Biochemist: The target is the TrbM protein from Pseudomonadaceae, with this sequence: MKLNKLLTSIWLGTLLVASVPAHAKDPCKTVLCMWGKLKGAGTVDNCDSAVSDYFDIIKKKKGKIRWSATADARQDFLDSCPAADSDKTKQINNKFGKLRG

The starting design is a 78-residue minibinder: GKSEEERIKEIENEAYIAVREALEKHPDPEEIYDDAFGKIAYYVLKNASKSQLTSSMIQRTFSVVKNAHKQVIAAASQ

Folding the sequences together gives this model.
Amino acid sequence: MKLNKLLTSIWLGTLLVASVPAHAKDPCKTVLCMWGKLKGAGTVDNCDSAVSDYFDIIKKKKGKIRWSATADARQDFLDSCPAADSDKTKQINNKFGKLRG
Amino acid sequence: GKSEEERIKEIENEAYIAVREALEKHPDPEEIYDDAFGKIAYYVLKNASKSQLTSSMIQRTFSVVKNAHKQVIAAASQ
Repeated sequence: MKLNKLLTSIWLGTLLVASVPAHAKDPCKTVLCMWGKLKGAGTVDNCDSAVSDYFDIIKKKKGKIRWSATADARQDFLDSCPAADSDKTKQINNKFGKLRG
Repeated sequence: GKSEEERIKEIENEAYIAVREALEKHPDPEEIYDDAFGKIAYYVLKNASKSQLTSSMIQRTFSVVKNAHKQVIAAASQ
């Protein structure tokens, strides 16, 4: 196989990443993990990706982080879990919604 | 290994225990729920592998803790 075919495969894979997530986000797992974080339960192995999914939500305008918009987007993500109570997602987001993580 | 139904039954049983224990510590129903939910969140996260933490199991966990809270509070106010 030629090196050009390998590079072409890498480019095609890169182009498709934007439309196919490598890690499917689970807002319900994030609510569970962030509630544990809020109550001081410590870090458990199963929460690293779920916590990152929350803190990696960042809204920017003209290269600057807009913390109010960031907090709103984080709230919307938590609230997309149908089983989570809104008072729990609000408590999480009141603490963490404007933090870098 | 255990089926999802067996795991949910165990979580339900733990939720009733957690709510009853929280009832002994807290006078306010909201504090009782918060305490119990935290205990069950910790239990589920510590006792399940990554493959066991499905979206279905997590959503059902929320539902069984909420139900246990409603049932225990209702019984205590009779």

What is the site like?

Structural biologist: It is largely helical, with adjoining loops. The target offers hydrophobic residues such as L32 and W35, and polar or charged ones such as N46, D85 and K88. Every structure and outcome here is computed, and none has been confirmed by experiment.

Biochemist: What consequence does I to D at position 58, in the binder's third helix, have for binding?

Structural biologist: The starting design has no reliable placement on the target, so its contacts are unknown. Predicted binding becomes weaker. The variant cannot be placed either, leaving the cause open.

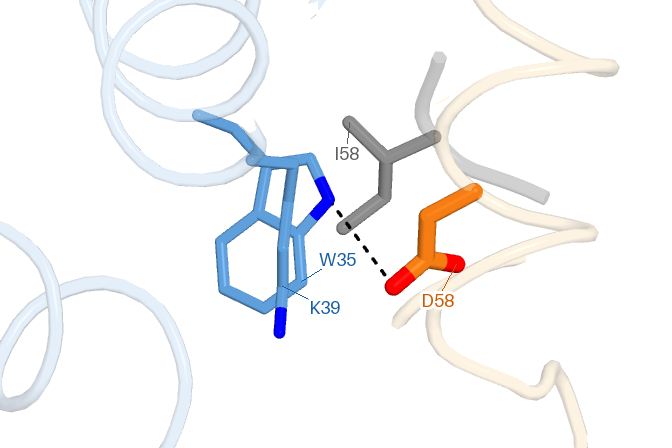
I to D at position 58 near target W35 and K39, with the old binder laid onto the new pose, the old side chain gray, the new one orange and target residues blue. Each close-up shows one of several predicted models, with close polar atoms joined by dashes; a bond that most other predictions lack is treated as absent in the text.

Biochemist: Would L to A at position 45, in the second helix, strengthen the grip?

Structural biologist: No, it is predicted to weaken it. Alanine offers less hydrophobic surface, but there is no dependable pose to confirm that this matters.

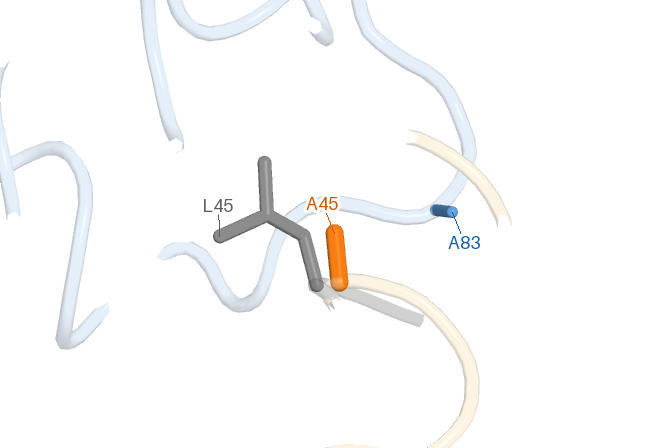
L to A at position 45 near target A83, with the old binder laid onto the new pose.

Biochemist: Estimate whether A to W at position 41, on that same helix, improves, impairs or maintains binding.

Structural biologist: It likely impairs it, by the prediction. Tryptophan adds considerable bulk, though the docking is too uncertain to identify a clash.

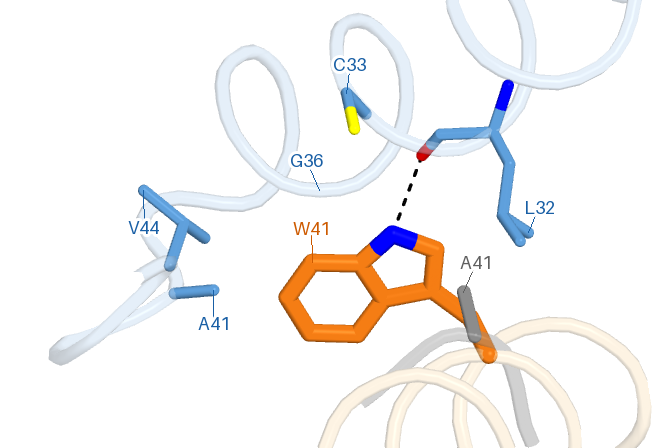
A to W at position 41, with target L32, G36 and V44.

Biochemist: If F to Y at position 37 goes into the second helix, is the complex more or less stable?

Structural biologist: Less stable, as modelled. Tyrosine adds only a hydroxyl, and there are no trustworthy contacts to explain its cost.

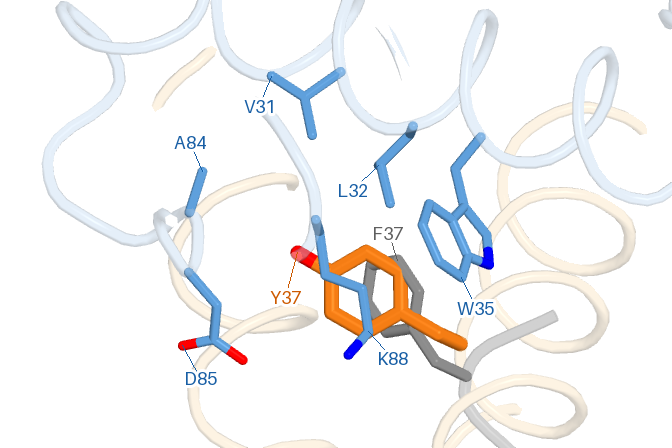
F to Y at position 37, with target W35, D85 and K88.

Biochemist: Does the design with L to T at position 53, in a loop, bind less well than the start?

Structural biologist: No, it is predicted to bind about as well. Its placement remains unsettled, and the start stays the working design.

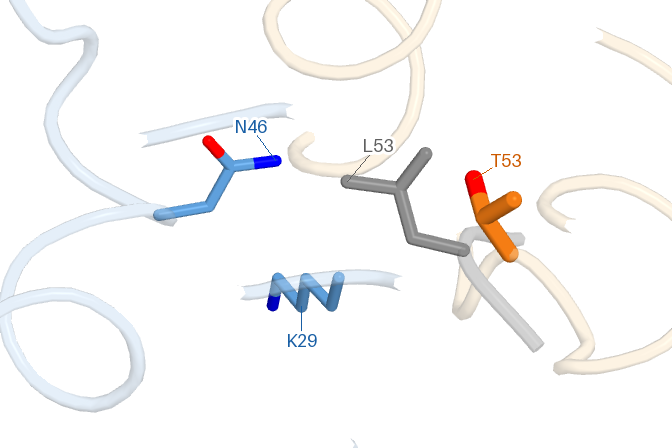
L to T at position 53, with target K29 and N46.

Biochemist: What consequence do A to V at position 41 and S to K at position 63, in the third helix, have together?

Structural biologist: Predicted binding becomes much stronger, and both enter the working design. The binder now has a defined pose, with its V41 against target L32, while K63 finds no steady partner. Valine's hydrophobic contact is a plausible cause, but neither mutation is isolated here.

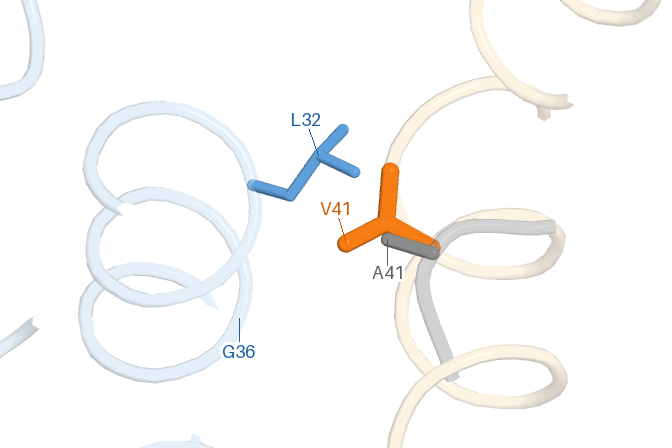
A to V at position 41, with target L32 and G36.

Biochemist: Binder F37 now rests against target W35 and K88. Would F to I at position 37 strengthen the grip?

Structural biologist: No, the modelled grip is far weaker. Isoleucine keeps W35 but loses K88. Binder D34 gains a salt bridge to target K39 and escapes the like charge of target D87, yet that does not compensate. Isoleucine's shape may fit poorly.

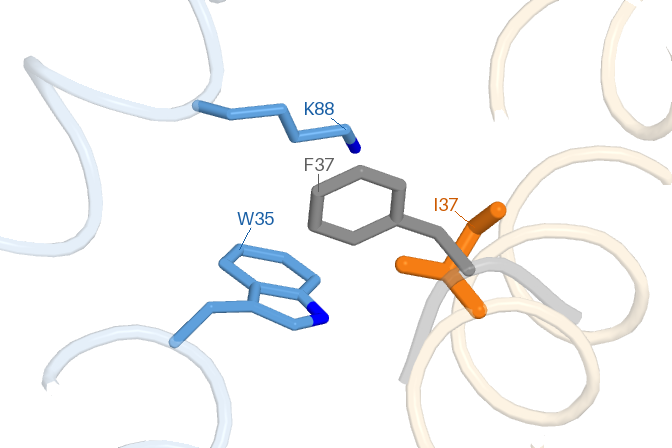
F to I at position 37, with target W35 and K88.

Biochemist: Binder Q59, in the third helix, only grazes target C28. What is your estimate for Q to W at position 59?

Structural biologist: It is expected to impair binding severely. The binder no longer docks reliably, perhaps because the large ring cannot be accommodated.

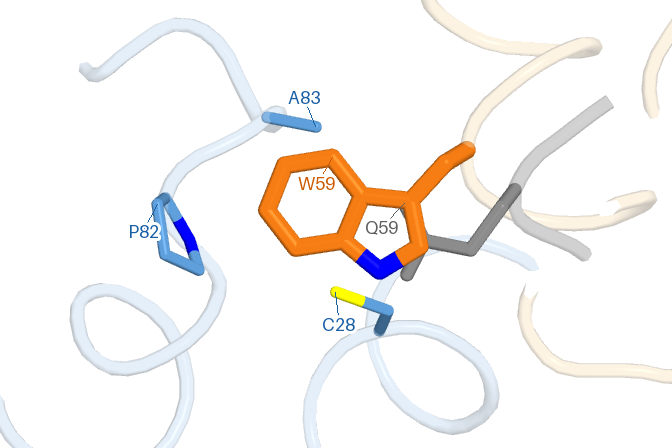
Q to W at position 59, with target C28, P82 and A83.

Biochemist: Binder L53 lies against target K29 and N46. With L to H at position 53, is the complex more or less stable?

Structural biologist: Far less stable in the prediction, and the pose becomes uncertain. A polar ring may be a poor substitute for leucine's nonpolar packing.

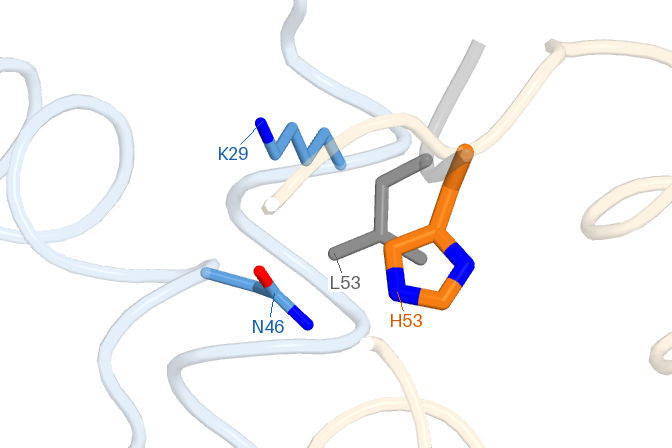
L to H at position 53 near target K29 and N46, with the variant laid onto the earlier design's pose.

Biochemist: Binder V41 touches target L32. Does the design with V to F at position 41 bind less well than the working design?

Structural biologist: Yes, much less well, as computed. Phenylalanine keeps L32 and reaches target G36, while target C28 trades binder F62 for Q59. Since tryptophan also fares poorly here, I infer that space is limited.

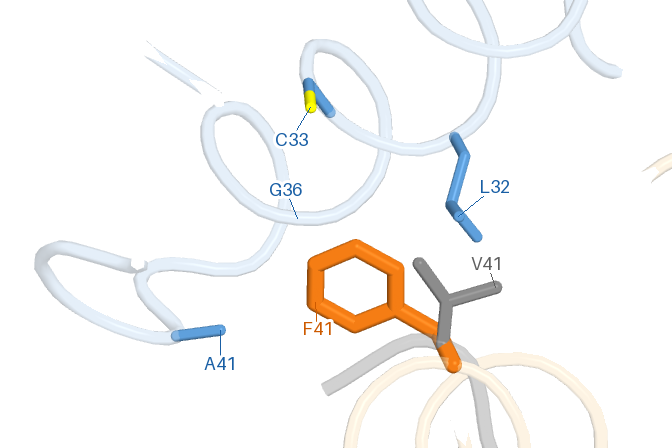
V to F at position 41, with target L32, C33 and G36.

Biochemist: What consequence does F to L at position 37 have, replacing the ring that meets target W35 and K88?

Structural biologist: Predicted binding becomes stronger, and leucine joins the working design. It keeps W35 and gives up K88, which forms a salt bridge with binder E30. Binder Q59 settles against target C28 and A83, while binder L45 and F62 lose target C33 and C28, respectively. Isoleucine also keeps W35, so shape may be the difference: leucine branches farther from the backbone and generally suits helices better.

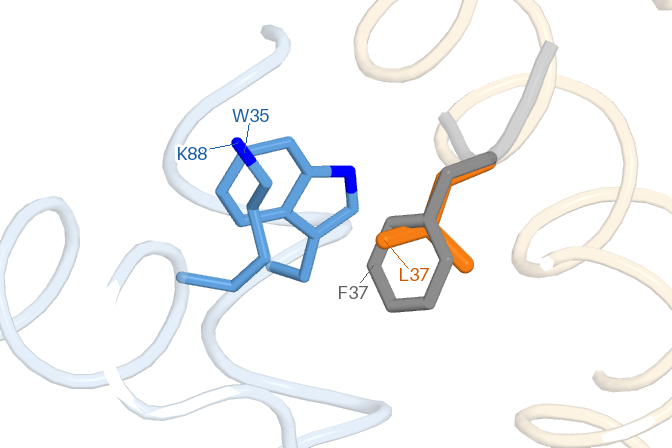
F to L at position 37, with target W35 and K88.

Biochemist: Would E to K at position 24, together with Y to K at position 42, strengthen the grip?

Structural biologist: Binder E24, in the first helix, has no lasting contact, while Y42, in the second, leans on target A41. The pair greatly weakens the predicted grip. K24 stays free and K42 still meets A41, but binder E30, D34 and F62 lose their respective links to target K88, Q91 and C81. This design cannot apportion the blame.

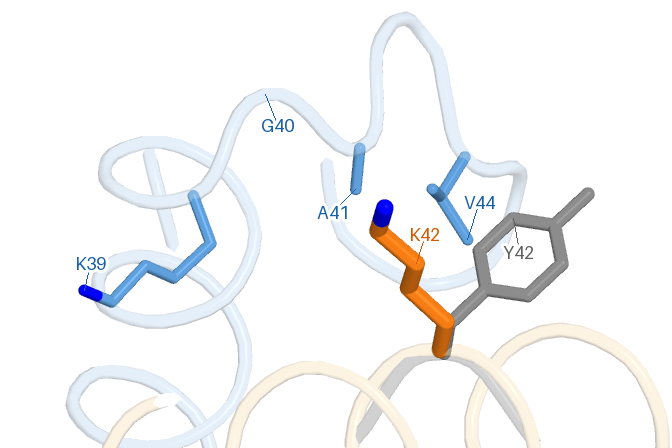
Y to K at position 42, with target K39, G40, A41 and V44.

Biochemist: Then estimate the effect of Y to K at position 42 alone.

Structural biologist: It sharply impairs computed binding, so it is damaging by itself. Lysine fails to hold tyrosine's contact with target A41, and binder F62 again loses target C81. The ring may help seat the binder.

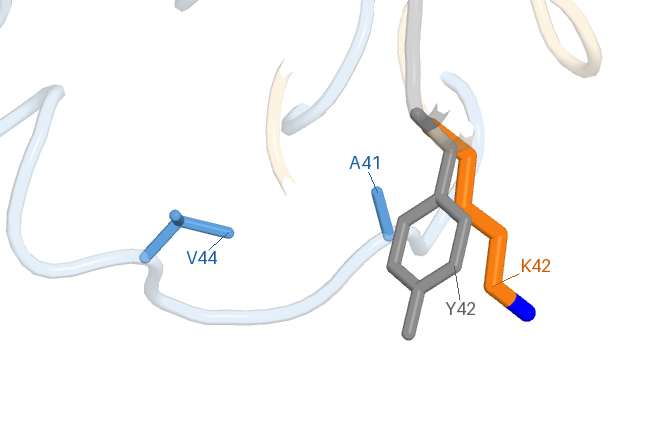
Y to K at position 42, with target A41 and V44.

Biochemist: Binder G38, in the second helix, just brushes target W35 and K39. Does G to A at position 38 make the complex more or less stable?

Structural biologist: Much less stable, as modelled. Alanine presses on K39, while binder D34 loses its hydrogen bond to target Q91 and binder F62 leaves target C81. Alanine usually favors helices, but here even a methyl may prop the surfaces apart.

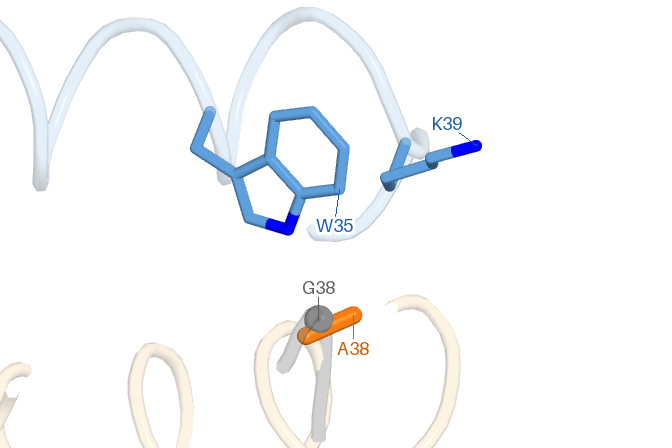
G to A at position 38, with target W35 and K39.

Biochemist: Binder V64, in the third helix, has no consistent target contact. Does the design with V to T at position 64 bind less well?

Structural biologist: No, predicted binding is about equal, and valine stays. The similarly sized threonine also lacks a steady partner, which probably explains the indifference.

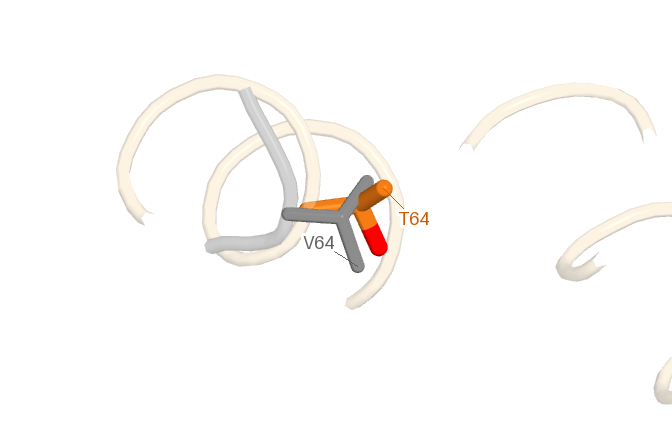
V to T at position 64, with no target residue near enough to draw.

Biochemist: In the working design, binder K63 now touches target A83. What consequence does K to R at position 63 have?

Structural biologist: Modelled binding becomes stronger, and arginine is carried forward. It keeps A83, and binder Q59 gains target C81. The charge is unchanged, so arginine's longer reach or flat end group may improve the fit.

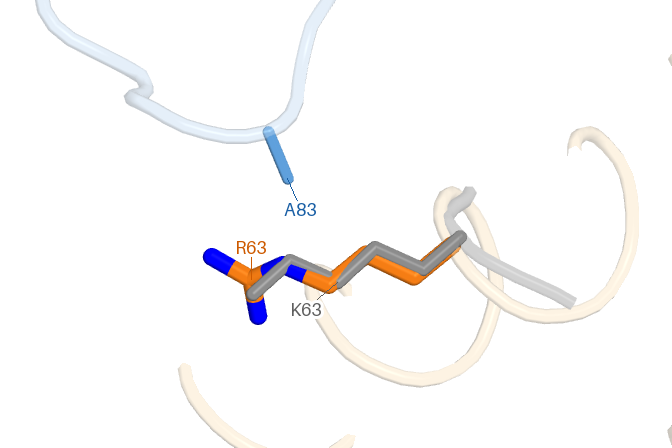
K to R at position 63, with target A83.

Biochemist: Binder Y42 now only skims target A41. Would Y to K at position 42 strengthen the grip in this setting?

Structural biologist: No, the predicted grip weakens, though less drastically than before. Lysine contacts A41 and binder K50 reaches target N46, but binder Q59 loses target C81. Every design with this mutation loses a contact to C81, suggesting an effect on overall seating.

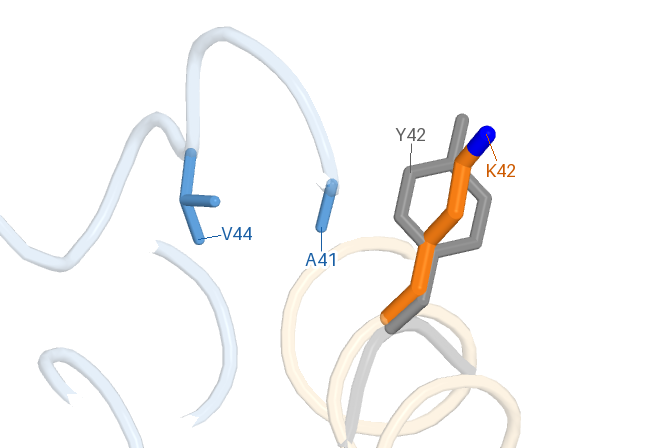
Y to K at position 42, with target A41 and V44.

Biochemist: Which design comes out best overall?

Structural biologist: The one with F to L at position 37, A to V at position 41 and S to R at position 63. It has a confidently modelled interface and is predicted to bind far better than the start: GKSEEERIKEIENEAYIAVREALEKHPDPEEIYDDALGKIVYYVLKNASKSQLTSSMIQRTFRVVKNAHKQVIAAASQ

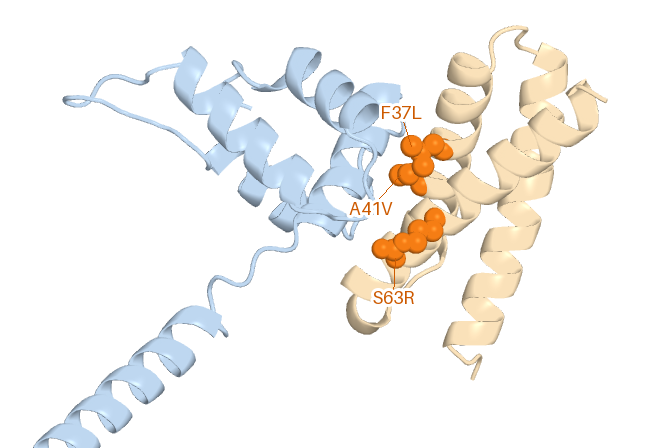
The final complex, with the target pale blue, the binder pale orange and side chains that differ from the start as orange spheres.

Biochemist: So what does this target want from a binder?

Structural biologist: The predictions favor a hydrophobic center over target L32 and W35, built from binder L37, V41, L45, I58 and F62. Binder L53 covers target K29 and N46, while Q59 and R63 lie against the target loop around A83. At the polar edge, binder E30 and D34 form salt bridges with target K88, and binder Y33 and K66 engage target D85, though no mutation probes those four directly.

They also favor a close fit: leucine at binder position 37, glycine at 38, a compact valine at 41, tyrosine at 42 and arginine over lysine at 63. They argue against isoleucine or tyrosine at 37, even alanine at 38, large rings at 41 or 59, lysine at 42 and histidine at 53. With less structural support, they also disfavor alanine at 45 and aspartate at 58.